The target was a STAS/SEC14 domain-containing protein from Sphingobium. Its site comprised a stretch of β-strand together with neighbouring helices and loops, and the binder was a nanobody.

Target sequence: MRVFSPAARGHLAFEVRERDGCVRVFGAGLWSPDEAQAHFRALEQTILKLRRERAPVRVLVNLREAAVQTAQTADLMRTWTARIYRAADRVAVVCATTLLALQIRHVANVPNLATFQDVFLAEEWIGEPDPA

Starting nanobody sequence: EVQLVESGGGLVKPGGSLRLSCAASGFTVSEYLTAWFRQAPGKEREFVSAINWGGITFYARSVKGRFTISRDNAKNSLYLQMNSLRAEDTAVYYCAADSDPLVSYSSSKYGYWGQGTLVTVSS

In silico complex, binder last:
Amino acid sequence: MRVFSPAARGHLAFEVRERDGCVRVFGAGLWSPDEAQAHFRALEQTILKLRRERAPVRVLVNLREAAVQTAQTADLMRTWTARIYRAADRVAVVCATTLLALQIRHVANVPNLATFQDVFLAEEWIGEPDPA
Amino acid sequence: EVQLVESGGGLVKPGGSLRLSCAASGFTVSEYLTAWFRQAPGKEREFVSAINWGGITFYARSVKGRFTISRDNAKNSLYLQMNSLRAEDTAVYYCAADSDPLVSYSSSKYGYWGQGTLVTVSS
């Protein structure tokens, strides 16, 4: 995992954890609209592939190093989350600040999403069995 | 003024059930993170369950499968259905709320609290 200084530059990356297929996103700083767009395109292709092989998908988004995003970037987040995720998916977002958590609540169009202060709690929730 | 008022506590035998209620005023319950905590004698207040703005529920491992958190937005109320009660569930149960939507098991995260309702599980 890469860690960037929160004040230096924006960074968005993701990987797929081999053992369970959990998608793990890492975000730091402030993202340009172009960076966000490129990230979401790549994420969508990966999730489509995962959905063919296993479904539903589980995503842990670690934003502890991220800033509150601009309105333009937030609009992209709204559009892409509505496009990418389905009701059966499970998305955990880890935030360090109340302001970012409120932004996520406002813009993320994901039916099964929760925000967490602690990555350990997010991991526990992501690991729970699907409901019967 | 934000207020939370718990009710429904009492004495119950092991294996029994109780339903706790928390009437909220001064805020809209569905817009806040709302939770139940409990405190047994001589122990620290511990997380029991929470429900977020989107209706996603969270449970402490010790109560998962036995307790169910819910809310009624029309009554602006939070509930805790407690089934298969055990002696170790004996505690004062507190309703808690916070405008910050970040889920946390720490009682210090929550800004608003009720006065508590006692649940005693005893033979």

Residues were numbered sequentially along each chain, without an antibody numbering scheme. All structures and effects on binding were computed, and none was checked by experiment.

In the starting model, binder CDR2 and CDR3 lay along the target strand running from Leu113 to Phe116. They also reached a target helix bearing Thr98, Ala101, Leu102 and Arg105, and another bearing Leu121, Glu124 and Trp125. Each step made one change to the binder on the template, meaning the best design up to that point.

The first step changed Pro101 to Lys in CDR3, and the variant's predicted affinity sank far below the template's. The proline had rested against target Ala101 and Leu102, with its backbone hydrogen-bonded to target Thr115. The variant could not be placed reliably, so its contacts were unknown, but a flexible, charged chain probably suited this nonpolar patch poorly.

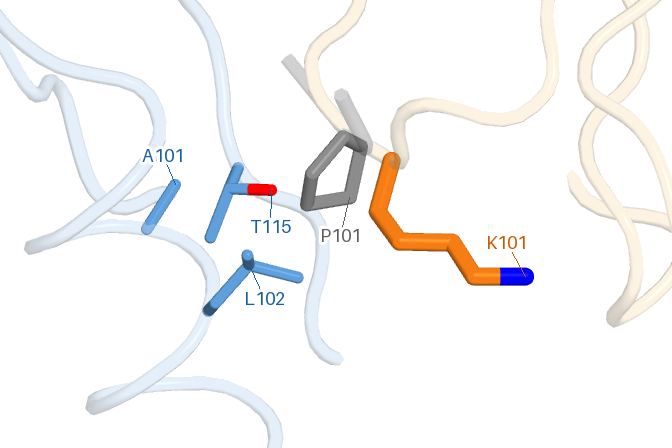
Binder Pro101 to Lys, with the old side chain in gray, the new one in orange and target Ala101, Leu102 and Thr115 in blue. In every panel, a dashed line is a polar contact in that particular model; a bond that most other predictions lack is treated as absent in the text.

Changing binder Leu102 to Tyr, also in CDR3, made predicted binding weaker. The leucine had been nestled among target Cys95, Ala101, Thr115, Phe116 and Gln117. Modelling gave no dependable arrangement for the variant; the larger, rigid ring may have been hard to accommodate there.

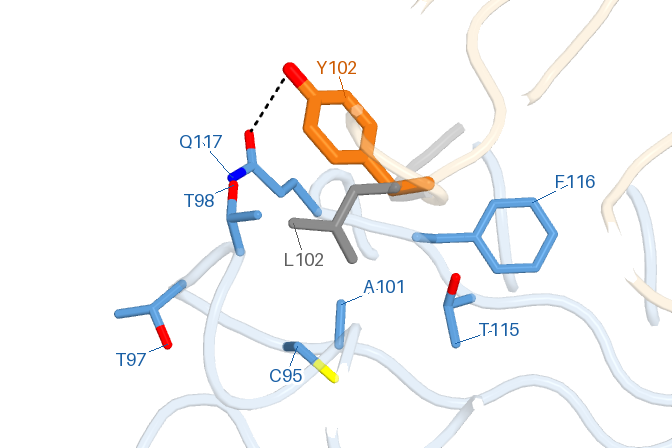
Binder Leu102 to Tyr, with target Cys95, Ala101, Thr115, Phe116 and Gln117.

With Asn52 changed to Phe in CDR2, the binder was predicted to hold the target much less firmly. The asparagine had formed a hydrogen bond to the backbone of target Leu113. The variant's position was uncertain, although a bulky ring so near the strand plausibly caused crowding.

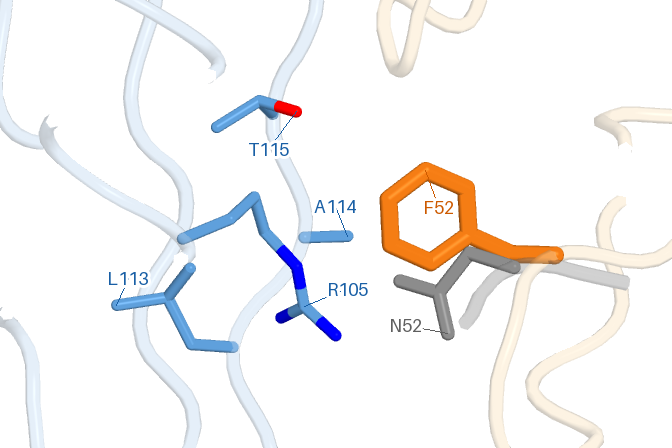
Binder Asn52 to Phe, with target Arg105, Leu113, Ala114 and Thr115.

The next step examined Pro101 to Leu, which diminished computed binding. Leucine kept the nonpolar character that proline had presented to target Ala101 and Leu102, yet no trustworthy complex emerged. Hydrophobicity alone seemed insufficient, and proline's compact shape or its restraint of the loop may have mattered.

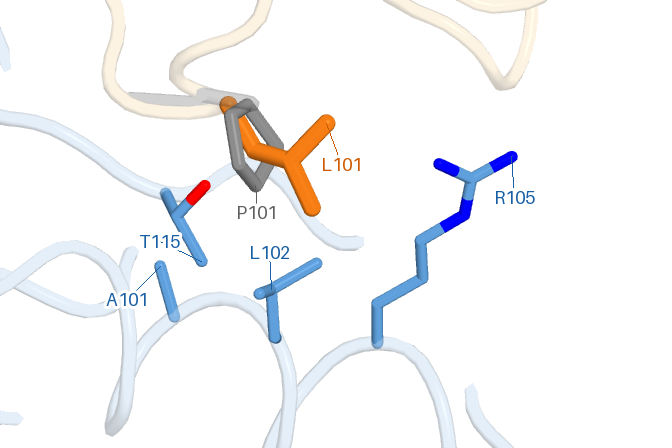
Binder Pro101 to Leu, with target Ala101, Leu102, Arg105 and Thr115.

Taken on its own, Ser104 to Arg in CDR3 appeared to disfavor modelled binding strongly. The serine had only grazed target Gln117 and Leu121, and the variant had no well-defined placement. These contacts did not explain so large a loss, though room for a long, charged side chain may have been lacking.

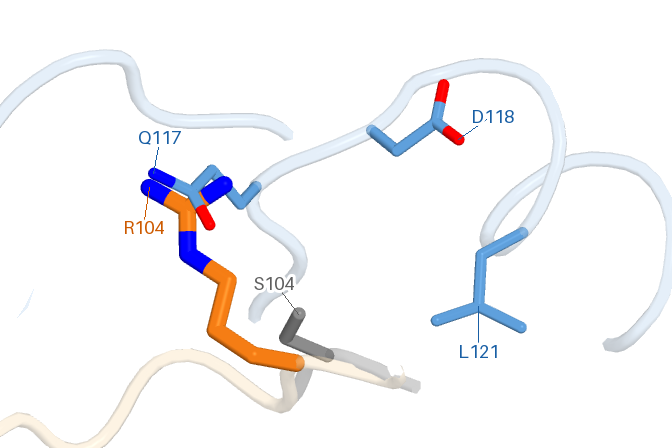
Binder Ser104 to Arg, laid onto the template's pose, with target Gln117, Asp118 and Leu121.

The predicted affinity of the Asn52 to Thr variant stayed about level with that of the template, which was retained. Threonine made no persistent target contact, so the hydrogen bond to target Leu113 disappeared, as did the packing of binder Trp53 against that residue. The bond therefore seemed dispensable here, suggesting that phenylalanine had suffered mainly from its bulk.

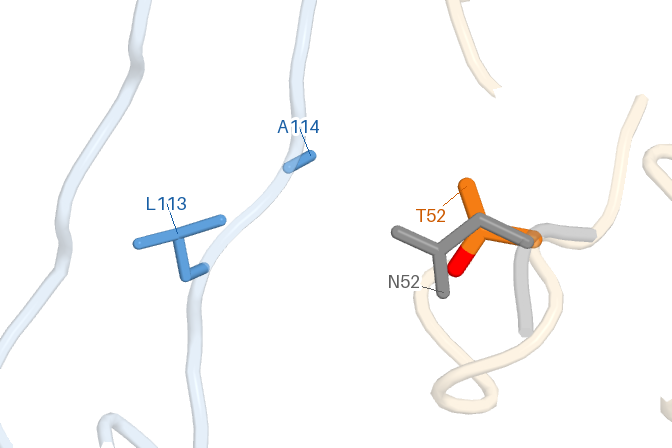
Binder Asn52 to Thr, with target Leu113 and Ala114.

Changing Asp100 to Leu in CDR3 weakened predicted binding. The aspartate had lain against target Thr98 and hydrogen-bonded to it. The new contacts could not be established, but a leucine side chain cannot form such a bond, which may account for the decline.

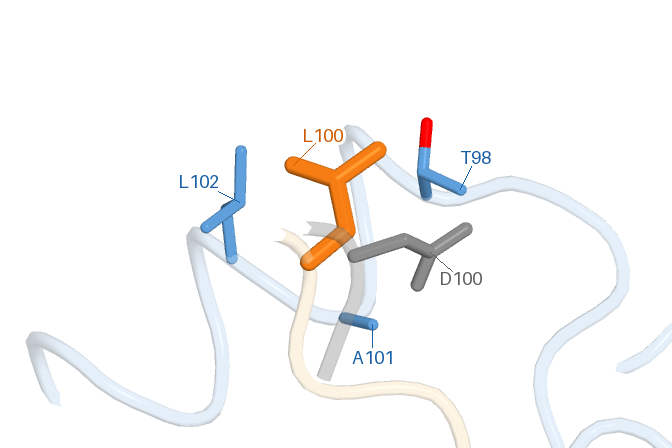
Binder Asp100 to Leu, with target Thr98, Ala101 and Leu102.

With Phe58 changed to Tyr in CDR2, the binder was expected to grip the target far less firmly. The phenylalanine had sat on a hydrophobic surface formed by target Ala114, Phe116 and Trp125. No reliable model of the variant complex was obtained. Tyrosine added only a hydroxyl, which probably either crowded this surface or was buried without a partner.

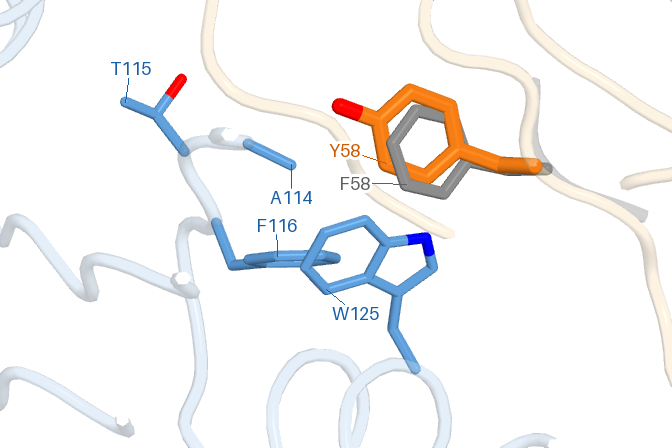
Binder Phe58 to Tyr, with target Ala114, Thr115, Phe116 and Trp125.

Glu31 to Trp in CDR1 was then examined, and it sharply diminished computed binding. The glutamate had hydrogen-bonded to target Arg105 through its backbone, which tryptophan could in principle also do. With the variant's placement unresolved, the contacts left the loss unexplained.

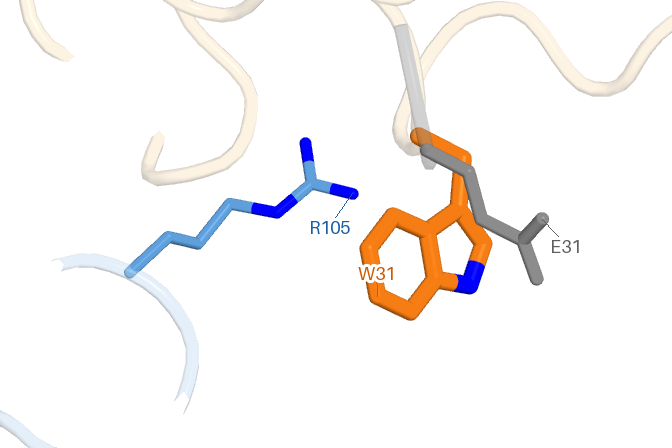
Binder Glu31 to Trp, with target Arg105.

By itself, Phe58 to His appeared highly unfavorable to predicted binding. The change put a polar ring where phenylalanine had met target Ala114, Phe116 and Trp125, and the variant could not be positioned with confidence. Since histidine is smaller than phenylalanine, polarity was a likelier common cause than size for this result and that of tyrosine.

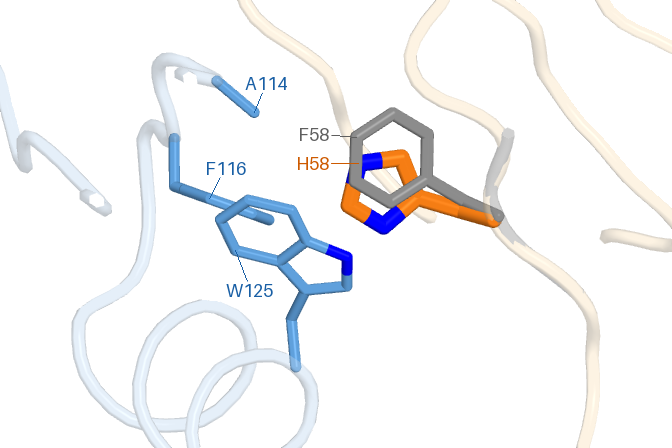
Binder Phe58 to His, laid onto the template's pose, with target Ala114, Phe116 and Trp125.

For Gly54 to Asn in CDR2, predicted affinity rose above the template's. Glycine had made no lasting contact, whereas asparagine hydrogen-bonded to the backbone of target Val110, Pro111 and Leu113. Its amide, able both to donate and to accept hydrogen bonds, apparently suited the exposed main chain where the target loop entered the strand. This variant became the template.

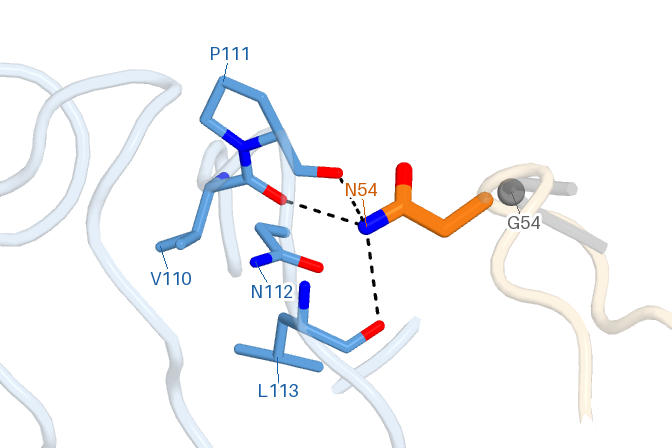
Binder Gly54 to Asn, with target Val110, Pro111, Asn112 and Leu113.

On the new template, Pro101 to Leu again made computed binding weaker. The leucine preserved the backbone hydrogen bond to target Thr115 and the contact with target Leu102, but touched target Arg105 in place of Ala101. Proline's close fit against that small alanine, or its rigidity, was probably worth more than leucine's longer reach.

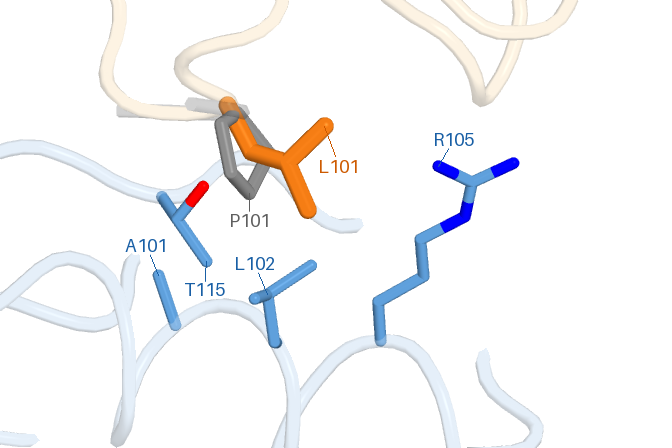
Binder Pro101 to Leu, with target Ala101, Leu102, Arg105 and Thr115.

With its Leu102 changed to Lys, the binder held the target much less firmly in the prediction. No credible arrangement was found to compare with leucine's packing between target Cys95, Ala101 and the strand. Like tyrosine, lysine may have reached too far for the space, with the added cost of burying a charge.

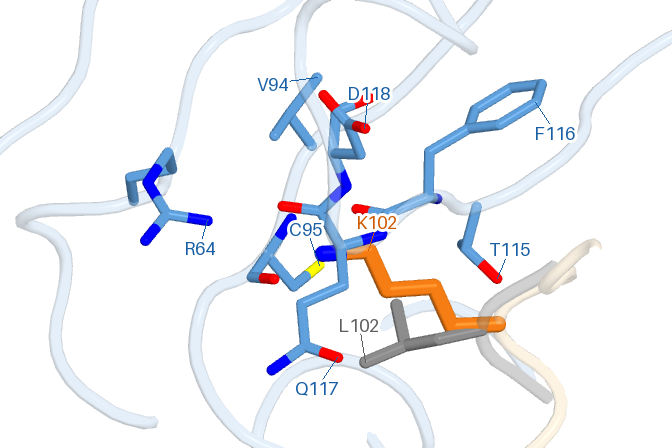
Binder Leu102 to Lys, laid onto the template's pose, with target Arg64, Cys95, Thr115, Phe116 and Gln117.

The following step examined Asn54 to Met, which reduced predicted binding. Methionine leaned on target Pro111 and Leu113 but gave up asparagine's hydrogen bonds to the target backbone. New hydrogen bonds from binder Val103 and Ser104 to target Gln117 did not compensate, implying that position 54 contributed through polar bonding more than by filling space.

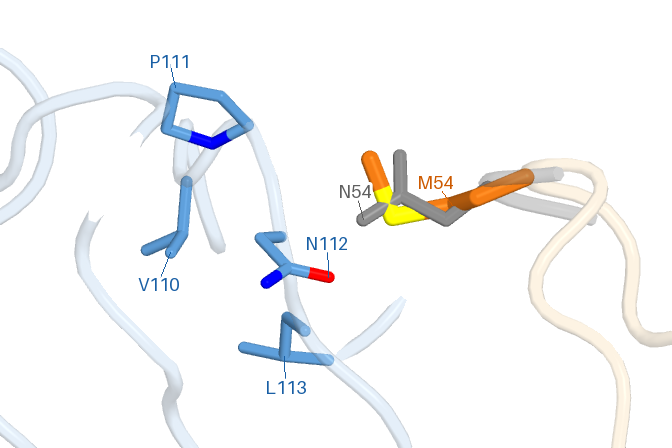
Binder Asn54 to Met, with target Val110, Pro111, Asn112 and Leu113.

Taken alone, Glu31 to Asp appeared roughly neutral for modelled binding. In this template the glutamate only brushed target Arg105, whereas the shorter aspartate formed a salt bridge with it. The cost of drawing both charges away from water may have offset their attraction. The change was not carried forward.

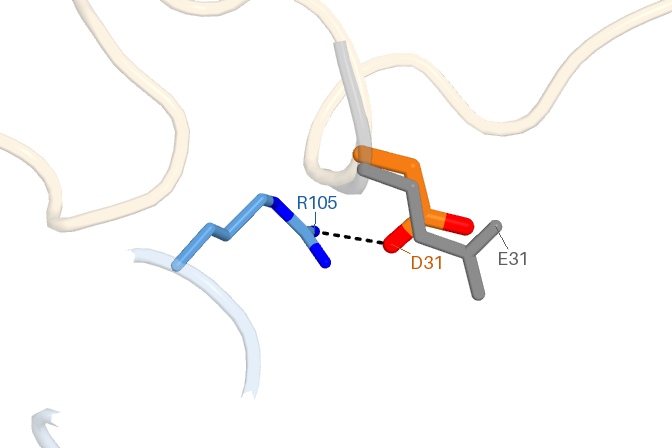
Binder Glu31 to Asp, with target Arg105.

The Phe58 to Val variant's computed affinity climbed above the template's. Valine kept contact with target Phe116 and Trp125 and exchanged target Ala114 for Leu121, while binder Ile56 took over Ala114. Binder Lys64 also settled against target Glu128, and binder Val103 gained a main-chain hydrogen bond to target Gln117. A smaller side chain that remained nonpolar, unlike tyrosine or histidine, perhaps let the surrounding interface close more snugly. The change was kept in the template.

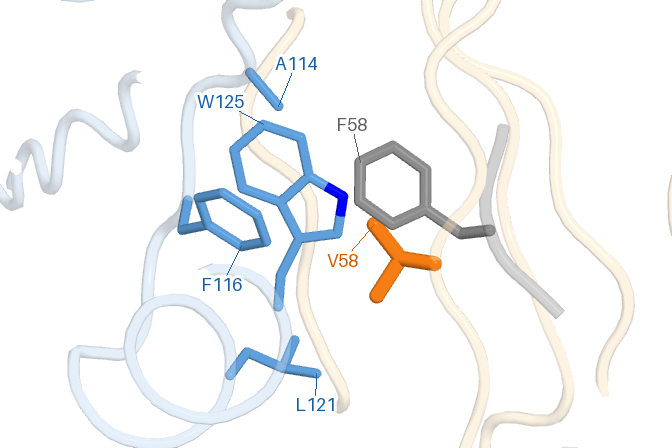
Binder Phe58 to Val, with target Ala114, Phe116, Leu121 and Trp125.

Changing Trp53 to Ile in CDR2 made predicted binding far weaker. Tryptophan had spanned target Arg105 and Leu113, but isoleucine reached only the arginine. Hydrogen bonds from binder Glu31, Asn52 and Asn54 to target Arg105, Leu113 and Val110, respectively, were also lost. The broad indole ring thus seemed to hold its neighbours in position as well as to pack.

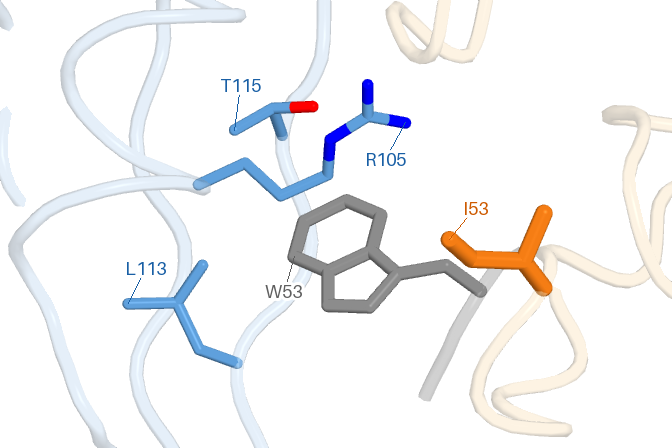
Binder Trp53 to Ile, with target Arg105, Leu113 and Thr115.

With its Leu102 changed to Ser, the binder was predicted to hold the target more firmly. Serine gave up leucine's contacts with target Cys95, Ala101 and Gln117, stayed against Thr115 and Phe116, and hydrogen-bonded to Thr115 through both backbone and side chain. Binder Pro101 and Lys109 gained contact with target Arg105 and Gln117, respectively. Where tyrosine and lysine had probably been too large, a small polar residue seemed to draw CDR3 onto the strand. The change was adopted.

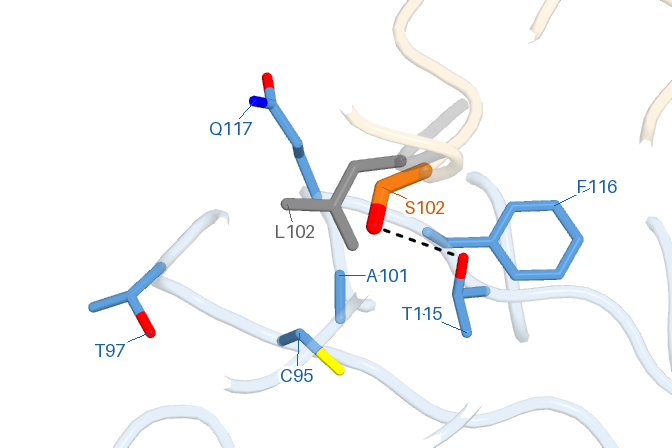
Binder Leu102 to Ser, with target Cys95, Ala101, Thr115, Phe116 and Gln117.

The best design overall combined Gly54 to Asn, Phe58 to Val and Leu102 to Ser. It was predicted to bind far better than the starting nanobody, and its interface was modelled with confidence.

Final nanobody sequence: EVQLVESGGGLVKPGGSLRLSCAASGFTVSEYLTAWFRQAPGKEREFVSAINWNGITVYARSVKGRFTISRDNAKNSLYLQMNSLRAEDTAVYYCAADSDPSVSYSSSKYGYWGQGTLVTVSS

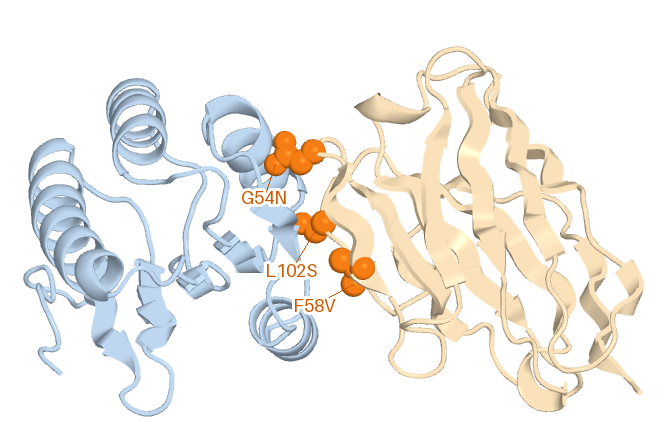
The whole final complex, with the target in pale blue, the binder in pale orange and the side chains that differ from the start as orange spheres.

Overall, the predictions favored a binder that hydrogen-bonded along the target strand and its adjoining loop while packing against the helices. In CDR3 this meant Asp100 bonded to target Thr98, a compact Pro101 against target Ala101 and Leu102, a small polar Ser102 at target Thr115, and the Val103 backbone paired with target Thr115 and Gln117. In CDR2 it meant a broad aromatic Trp53 across target Arg105 and Leu113, an amide at position 54 for the target backbone, and a small hydrophobic residue at position 58 against target Phe116. Framework Arg61 and Lys64 formed salt bridges with target Glu124 and Glu128, although neither was varied.

The predictions disfavored bulky replacements at binder positions 31, 52, 102 and 104, polar rings at position 58, and each substitution tried for binder Trp53, Asn54, Asp100 and Pro101. Conservative polar changes at binder positions 31 and 52 were tolerated but brought no predicted gain.